# Side-chain choices for a minibinder to a Pseudomonas DUF305 protein

The target is a DUF305 domain-containing protein from Pseudomonas sp.

Target sequence: MTGHSMPAGGMNHGGDMKAMMKGMNDKMAGMTMTGNHDVDFAQMMRIHHQGAIDMAEMELKNGKDASMRKMAQEVIKAQKKEIATIDRFLAKNGVSTKGS

Starting binder sequence: SELERLERELRDAREAQRLFGAGRRREAVRLARSVIRETRDIYVRRAARMVLRKARRYPESSTIGKIKIASYLGFIEILLQILIARVRRQ

Predicted structure:
């Protein structure tokens, strides 16, 4: 079995980001709707915000540009704040979240 | 048709993102306001209202405001892609 090594510096970061976006999109599309519009909106919003955090964390792991890394840190902070608000709302409505 | 409307809303959402990324916040917000008036989807409308709320709360120089507005503009696009996919399957 030959050819398993990746080219040096040839990581396909665009493909990794695309896969993360697809995964987020698939989770939202596959979500079971409760029929409560506020709950359904909150759950979709949570999935989106977690996906944005995941992509920002990828930038911190692999990125080298200082301004993009700073933006990624700010994204994580802001989106975690909104997820906390979402989780409080969901808890009030009897919807369990795992805190992922 | 419903599909035609959703595709128009998706184009508007993408244009709002482009305008906002180019520093043209007022134009991007105006487009989000138009989406609120025209959309029949309550989730798209609620997300667009969040854009307006953040634009009112945060000054144009606010880094936090920019991140929050961009986040909700991206959220609108994803919602519309899901809705379009659902319509196309039926």
């Amino acid at each position: 079995m030959t050819g398993h090594s990746m080219p040096a510096g040839g990581m396909n970061h665009g493909g990794d980001m695309k896969a993360m976006m697809k995964g987020m999109n698939d989770k939202m599309a596959g979500m079971t709707m409760t029929g409560n519009h506020d709950v359904d909106f909150a759950q979709m919003m949570r999935i989106h915000h977690q996906g944005a955090i995941d992509m920002a964390e990828m930038e911190l792991k692999n990125g080298k540009d200082a301004s993009m890394r700073k933006m990624a840190q700010e994204v994580i902070k802001a989106q975690k704040k909104e997820i906390a608000t979402i989780d409080r709302f969901l808890a009030k409505n009897g919807v369990s979240t795992k805190g992922s | 048709s419903e599909l035609e409307r959703l595709e128009r809303e998706l184009r508007d959402a993408r244009e709002a993102q482009r305008l906002f990324g180019a520093g043209r916040r007022r134009e991007a917000v105006r487009l989000a306001r138009s989406v609120i008036r025209e959309t029949r989807d309550i989730y798209v409308r609620r997300a667009a209202r969040m854009v307006l709320r953040k634009a009112r709360r945060y000054p144009e120089s606010s880094t936090i405001g920019k991140i929050k507005i961009a986040s909700y503009l991206g959220f609108i696009e994803i919602l519309l892609q899901i809705l379009i996919a659902r319509v196309r399957r039926q």

All structures and all effects of sequence changes described here are computed predictions, not measurements.

## The central contacts of helices 3 and 4

The starting design serves as the reference, and the first variant makes the substitution Phe75→Gln. On the binder's helix 4, Phe75 rests against the target's Met28, Phe41, Met44, Met45 and His48. With this substitution, the complex is predicted to form far less readily. No reliable binding arrangement emerges, probably because a polar amide is a poor partner for a pocket of methionines and rings.

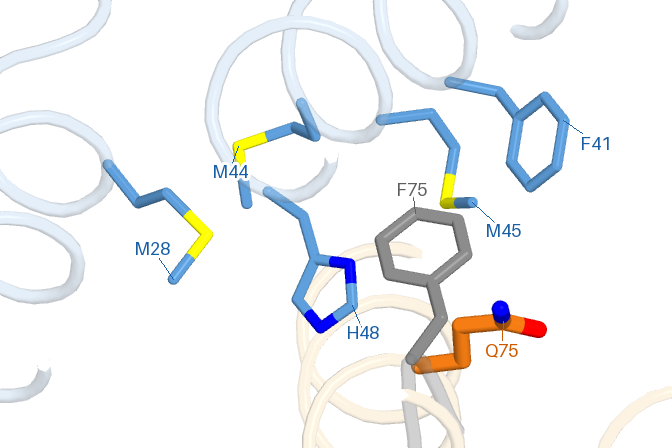
Phe75→Gln beside the target's Met28, Phe41, Met44, Met45 and His48, with the old side chain gray, the new one orange and target residues blue. The close-ups each come from a single predicted structure, whose polar contacts are dashed; the text counts only contacts that most of the models share.

Tyr72→Gln replaces a helix 4 ring that lies on the target's Met45 and His49 and hydrogen-bonds to its Glu82. Due to this change, the modelled interaction is severely undermined. The binder's placement becomes uncertain. Glutamine can still form hydrogen bonds, so the loss of the broad aromatic face may be what matters.

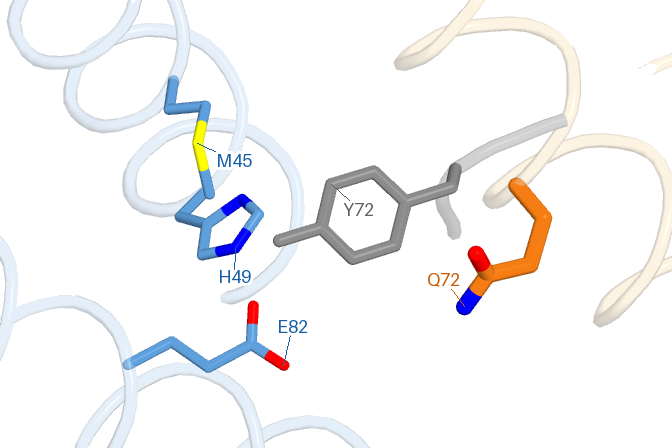
Tyr72→Gln with the target's Met45, His49 and Glu82.

On helix 3, Arg46→Val removes a side chain that forms a salt bridge with the target's Asp38, hydrogen-bonds to the His37 backbone and leans on His37 and Phe41. Next to the reference, this variant is expected to bind far worse. It yields no dependable model of the complex. Valine is short and uncharged, which suggests that this site needs reach, a positive charge or both.

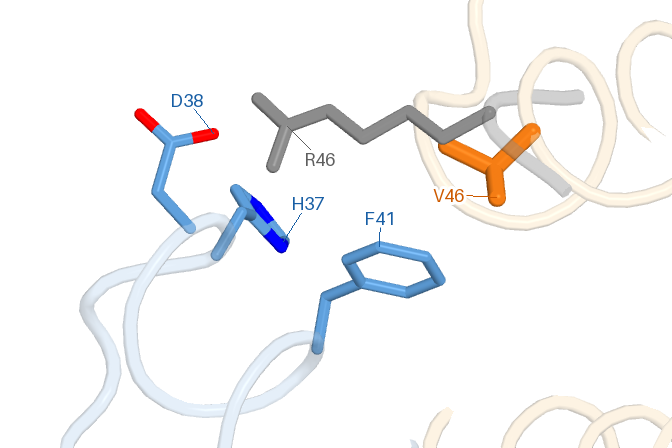
Arg46→Val with the target's His37, Asp38 and Phe41.

Phe75→Met returns to the ring seated among the target's Met28, Phe41, Met44, Met45 and His48. The substitution is predicted to be highly unfavorable for binding. Again, the binder cannot be placed with confidence. Hydrophobicity alone is apparently insufficient here, and a flexible, unbranched chain may fit the pocket too loosely.

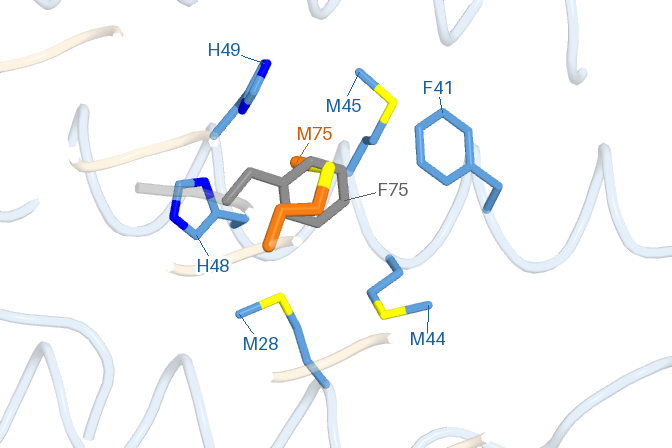
Phe75→Met with the target's Met28, Phe41, Met44, Met45, His48 and His49.

## The edge near the target's Lys81 and Glu82

Ile64→Glu puts an acid on helix 4, where isoleucine has no consistent contact with the target. The variant's predicted interaction gains a great deal of strength, and it becomes the reference. Glu64 forms a salt bridge with the target's Lys81. The binder's Thr63 also comes to rest on target Glu74, Ile67 reaches Ala78, and Ser71 hydrogen-bonds to His49. The new charge pair plausibly secures this end of the helix and helps its neighbors settle.

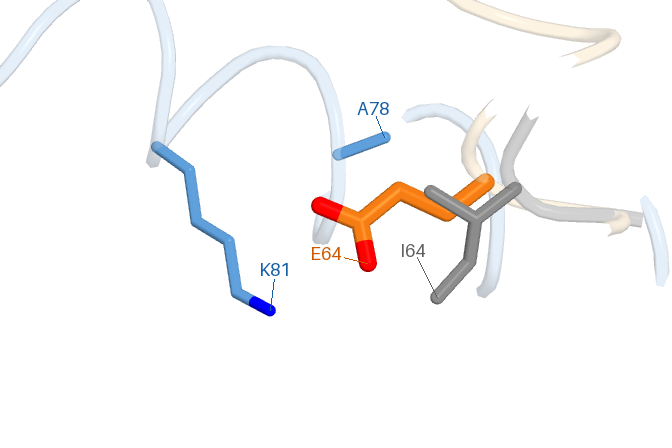
Ile64→Glu with the target's Ala78 and Lys81.

Lys54→Ile alters a helix 3 residue that, in the new reference, forms a salt bridge with the target's Glu82. The computed result is a much poorer binder. Ile54 makes no lasting target contact. The binder's Arg46 also leaves target His37 while gaining packing against Asp38, and a backbone hydrogen bond to target His48 passes from binder Ser71 to Phe75. These shifts suggest that the salt bridge helps keep the whole binder aligned.

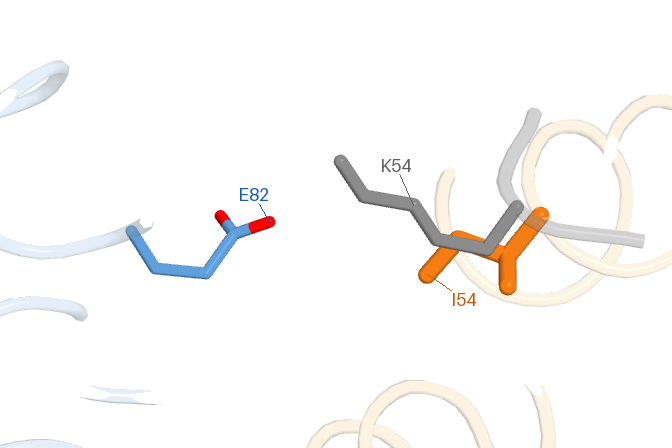
Lys54→Ile with the target's Glu82.

## Along the face of helix 4

The next variant combines Leu79→Arg and Ile82→Ser. Leu79 only grazes the target's Met44, while Ile82 sits against its Met28 and Ala29. With both substitutions, the complex is expected to form less readily. Arg79 still just brushes Met44, and Ser82 has no stable partner. Packing is also lost between binder Tyr43 and target His37, Phe75 and Phe41, and Ile78 and Met28. Polar residues probably suit this methionine-rich surface poorly, though the pair does not reveal each one's share.

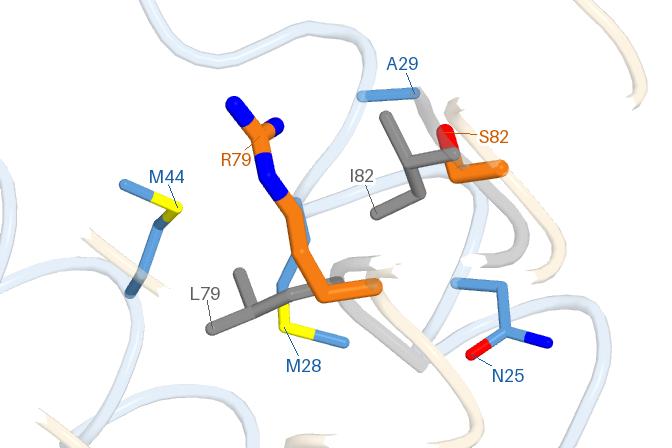
Leu79→Arg and Ile82→Ser with the target's Asn25, Met28, Ala29 and Met44.

Ile67→Tyr and Ser71→Tyr also come together. Ile67 nestles against the target's Met71, Glu74, Val75 and Ala78, and Ser71 hydrogen-bonds to its His48, His49 and Gln79. Due to these substitutions, the predicted interaction is badly undermined. No trustworthy bound structure results. Large rings one turn apart may crowd a closely fitted surface, but either alone could be responsible.

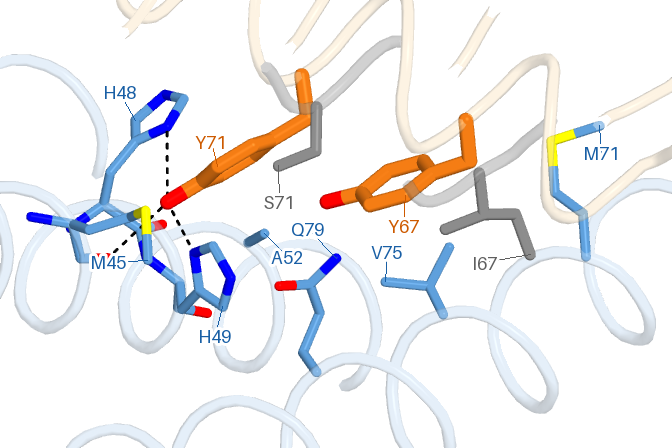
Ile67→Tyr and Ser71→Tyr with the target's Met45, His48, His49, Ala52, Met71, Val75 and Gln79.

Another variant pairs Lys68→Ile with Phe75→Tyr. Lys68 lies against the target's Ala78 and Glu82 and forms a salt bridge with the latter, while Phe75 fills the pocket beside Met45 and His48. Compared with the reference, this variant binds far worse in the prediction. Ile68 touches Glu82 without pairing charges. Tyr75 keeps the ring's contacts and adds hydrogen bonds to the backbone of target Phe41 and Met45. Burying a hydroxyl may cost more than those bonds return, although the two substitutions are not separated here.

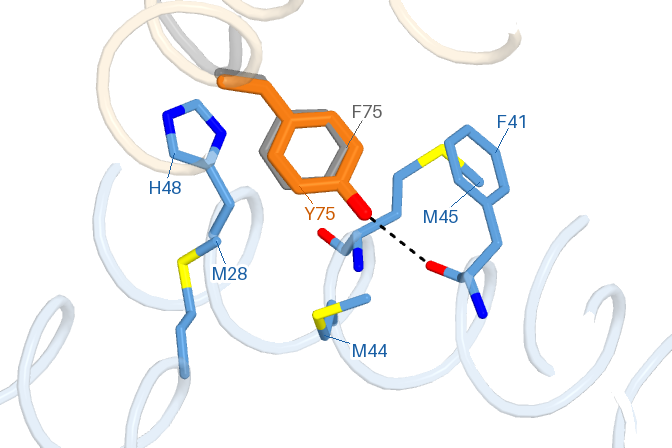
Phe75→Tyr with the target's Met28, Phe41, Met44, Met45 and His48.

## Around the target's His37 and Phe41

Arg46→Lys changes the residue that pairs with the target's Asp38, packs against His37 and Phe41, and hydrogen-bonds to the His37 backbone. The substitution is predicted to be favorable for binding, and it joins Glu64 in the reference. Lys46 keeps the salt bridge and the Phe41 contact but lets go of His37, and the binder's Met50 now touches Phe41 too. Taken with the valine result, this points to a need for a long, positive side chain, with the slimmer lysine perhaps allowing a closer fit.

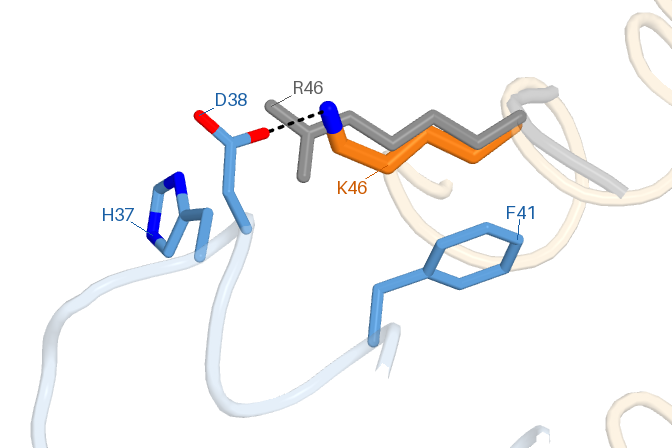
Arg46→Lys with the target's His37, Asp38 and Phe41.

Tyr43→Trp and Ile67→Lys alter both contacting helices at once. Tyr43 lies across the target's His37, Asp40, Phe41 and Met44, and Ile67 covers its Met71, Glu74, Val75 and Ala78. The variant's modelled interaction loses much of the reference's strength. Its docking is too uncertain to give contacts. Tryptophan may be too bulky, or lysine may be ill suited to the largely nonpolar patch around Val75.

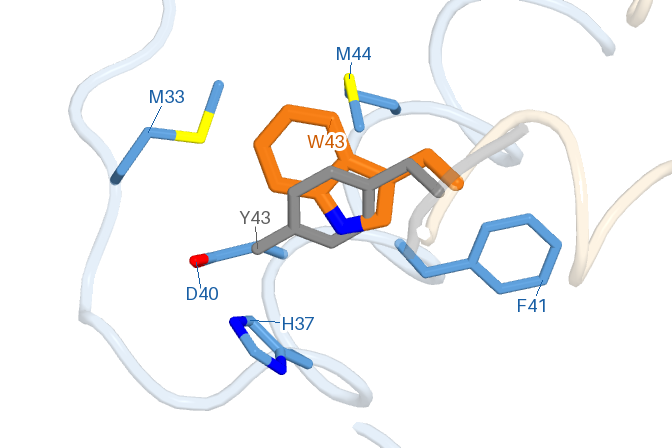
Tyr43→Trp with the target's Met33, His37, Asp40, Phe41 and Met44.

## Around the target's Asn25, Met28 and His48

Phe75→Ile and Ile78→Ser change neighboring turns of helix 4. Phe75 contacts the target's Met28, Phe41, Met44, Met45 and His48, and Ile78 rests on its Asn25 and Met28. The variant is likely a better binder by prediction, so both substitutions enter the reference.

Ile75 has a smaller footprint, on Met45 and His48. Ser78 stays against Met28 and hydrogen-bonds to Asn25 and His48, while the binder's Ser71 gives up its bonds to His48. Binder Lys46 gains packing with target His37, as do Ile67 with Gln79 and Leu79 with Met28. The smaller pair may let the helix sit closer, with compact, branched isoleucine fitting where flexible methionine does not. Neither substitution is tested alone, so the gain belongs to the pair.

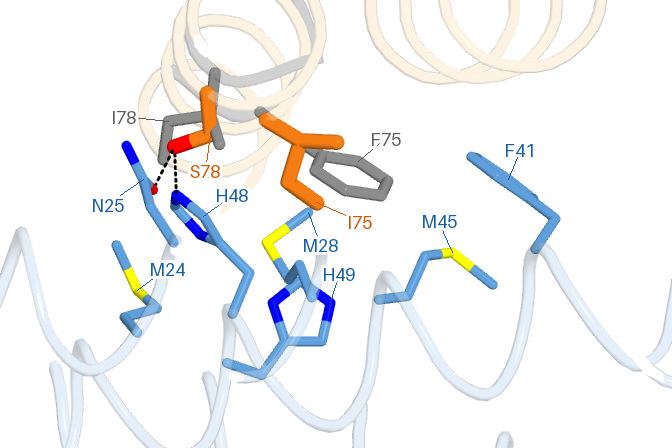
Phe75→Ile and Ile78→Ser with the target's Met24, Asn25, Met28, Phe41, Met45, His48 and His49.

Ile82→Ser now appears by itself, replacing a residue that packs against the target's Asn25, Met28 and Ala29. If the binder takes this substitution, the complex is predicted to form far less readily. Ser82 retains only a glancing contact with Ala29. This end of the interface seems to need nonpolar bulk, consistent with the earlier variant containing Ser82.

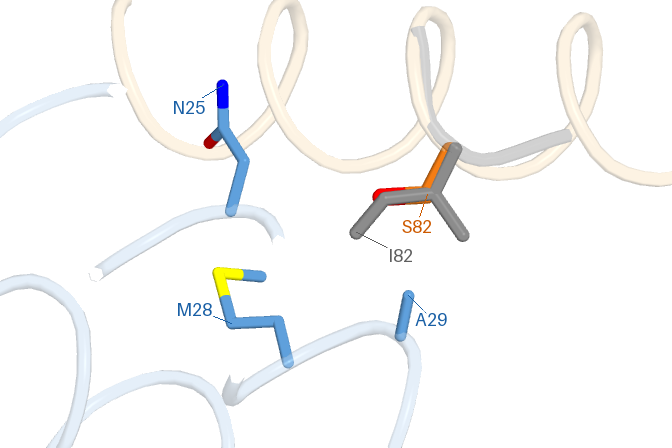
Ile82→Ser with the target's Asn25, Met28 and Ala29.

## The start of helix 4

Ile67→His changes a residue that now touches the target's Met71, Glu74, Val75, Ala78 and Gln79. The computed interaction is essentially undisturbed, and the reference keeps isoleucine. His67 packs against Glu74 and Val75, hydrogen-bonds to Glu74, and bonds through its backbone to Gln79. The polar contacts may make up for the packing lost at Met71 and Ala78.

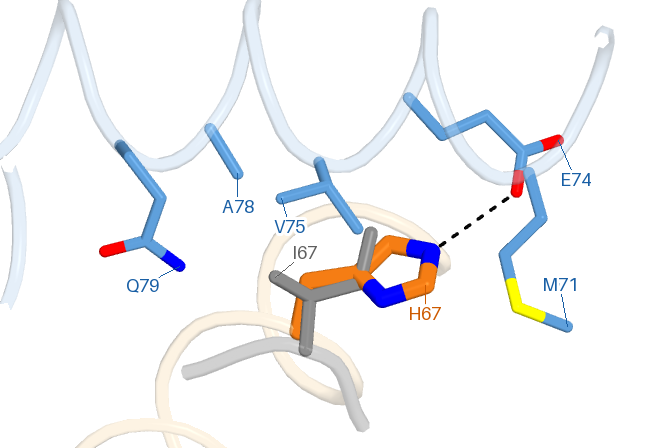
Ile67→His with the target's Met71, Glu74, Val75, Ala78 and Gln79.

Glu64→Pro replaces the acid paired with the target's Lys81. Next to the reference, the variant is expected to bind worse. Pro64 has no salt bridge and only skims the target's Ala78. With both isoleucine and proline trailing glutamate, charge is the likeliest explanation, although proline may also affect the backbone.

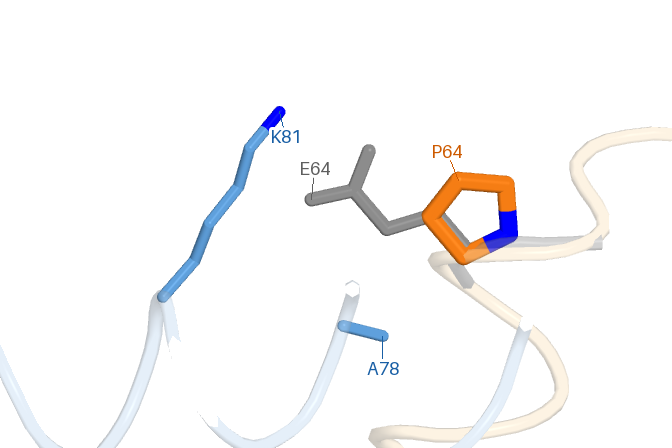
Glu64→Pro with the target's Ala78 and Lys81.

## Helix 3 opposite the target's Phe41

Ala47→Ile enlarges a binder residue whose methyl group sits against the target's Phe41. The substitution is predicted to be strongly unfavorable for binding. No convincing complex emerges, perhaps because there is no room for a branched side chain so close to the ring.

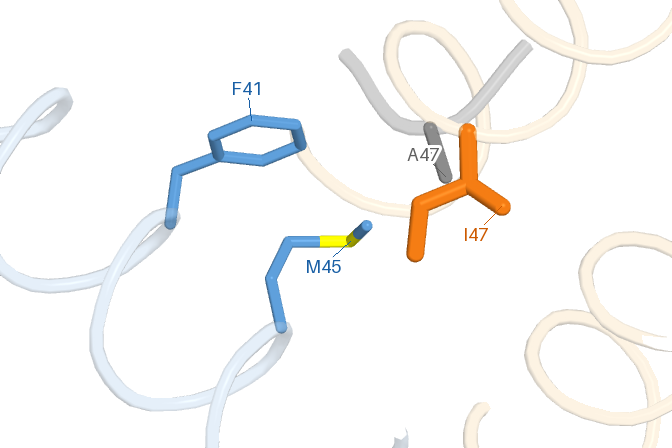
Ala47→Ile with the target's Phe41 and Met45.

Ala47→Leu puts a side chain that branches farther from the backbone at the same contact with target Phe41. This variant's predicted interaction loses considerable strength against the reference. Leu47 still touches Phe41, but binder Tyr43 parts from target Met33, Lys46 parts from His37, and the salt bridge from Lys54 to Glu82 breaks. Losses on both sides suggest that the extra volume levers helix 3 away from the target.

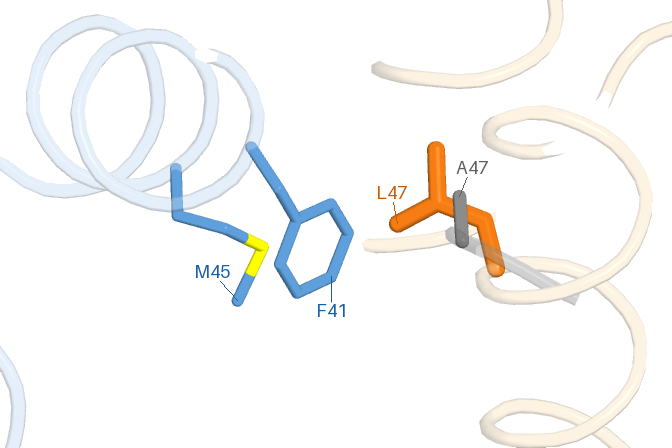
Ala47→Leu with the target's Phe41 and Met45.

## Helix 4 opposite the target's Glu82

Lys68→Thr shortens a side chain that packs against the target's Glu82 and forms a salt bridge with it. The variant is predicted to be on par with the reference and is not carried forward. Thr68 touches Glu82 without the bridge, and binder Tyr72 loses its hydrogen bond to target His49. Binder Glu64 gains packing against target Lys81, while binder Arg57 brings a like charge close to that lysine. The bridge may be dispensable because the binder's Lys54 also pairs with Glu82.

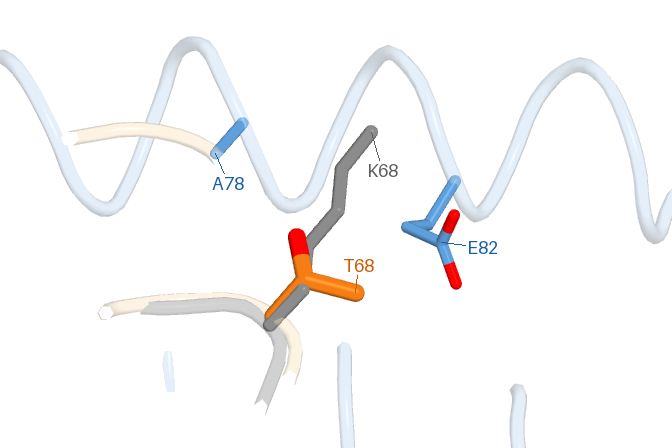
Lys68→Thr with the target's Ala78 and Glu82.

Lys68→Leu exchanges the same salt-bridging partner of target Glu82 for a nonpolar residue. With it, the complex is expected to form about as readily, and the reference stays unchanged. Leu68 rests on Glu82, binder Arg57 again approaches target Lys81, and binder Ile67 loses contact with target Gln79. This tolerance hints that Tyr75 drove the loss in the variant containing Ile68, though isoleucine is never tested alone at position 68.

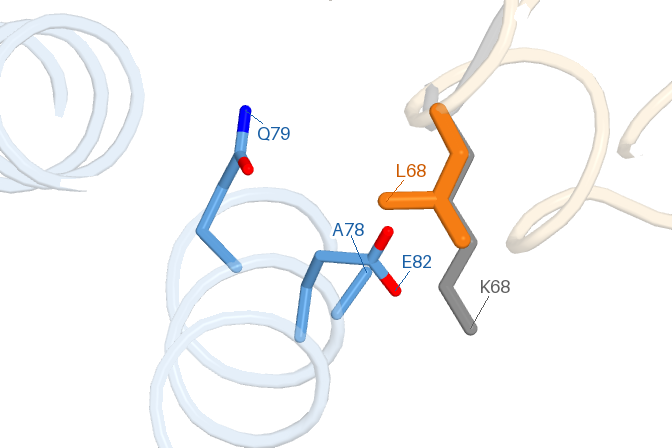
Lys68→Leu with the target's Ala78, Gln79 and Glu82.

## What the target asks of a binder

The best design carries Arg46→Lys, Ile64→Glu, Phe75→Ile and Ile78→Ser. It is predicted to bind far better than the starting design, with a confidently modelled interface.

Final binder sequence: SELERLERELRDAREAQRLFGAGRRREAVRLARSVIRETRDIYVRKAARMVLRKARRYPESSTEGKIKIASYLGIIESLLQILIARVRRQ

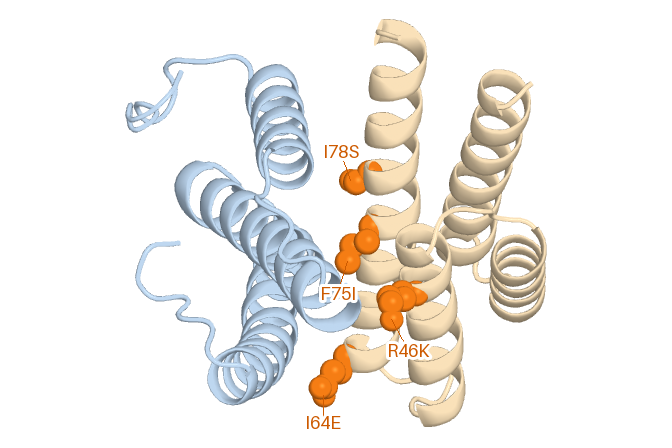
The whole final complex, with the target pale blue, the binder pale orange and the side chains that differ from the start as orange spheres.

The predictions favor a closely fitted core flanked by complementary charges. The binder does best with an acid at position 64 for the target's Lys81, lysine at 54 for its Glu82, and lysine, ahead of arginine, at 46 for its Asp38. Uncharged replacements weaken predicted binding at all three positions, whereas position 68 accepts threonine or leucine.

In the core, the predictions favor alanine at binder position 47 against target Phe41, tyrosine at 72 over Met45 and His49, and isoleucine at 82 against Met28 and Ala29. Ile75 and Ser78 are best kept together, one packing on target Met45 and His48 and the other hydrogen-bonding to Asn25 and His48. Position 67 takes isoleucine or histidine. The binder's Tyr43, Ser71 and Leu79 are reasonable to retain, though they are changed only in pairs.

The predictions argue against added bulk at position 47, glutamine at 72, serine at 82, and glutamine, methionine or probably tyrosine at 75. Extra hydrogen bonds or a larger side chain do not guarantee a predicted gain, and this target seems to reward residues that let both helices sit close against it.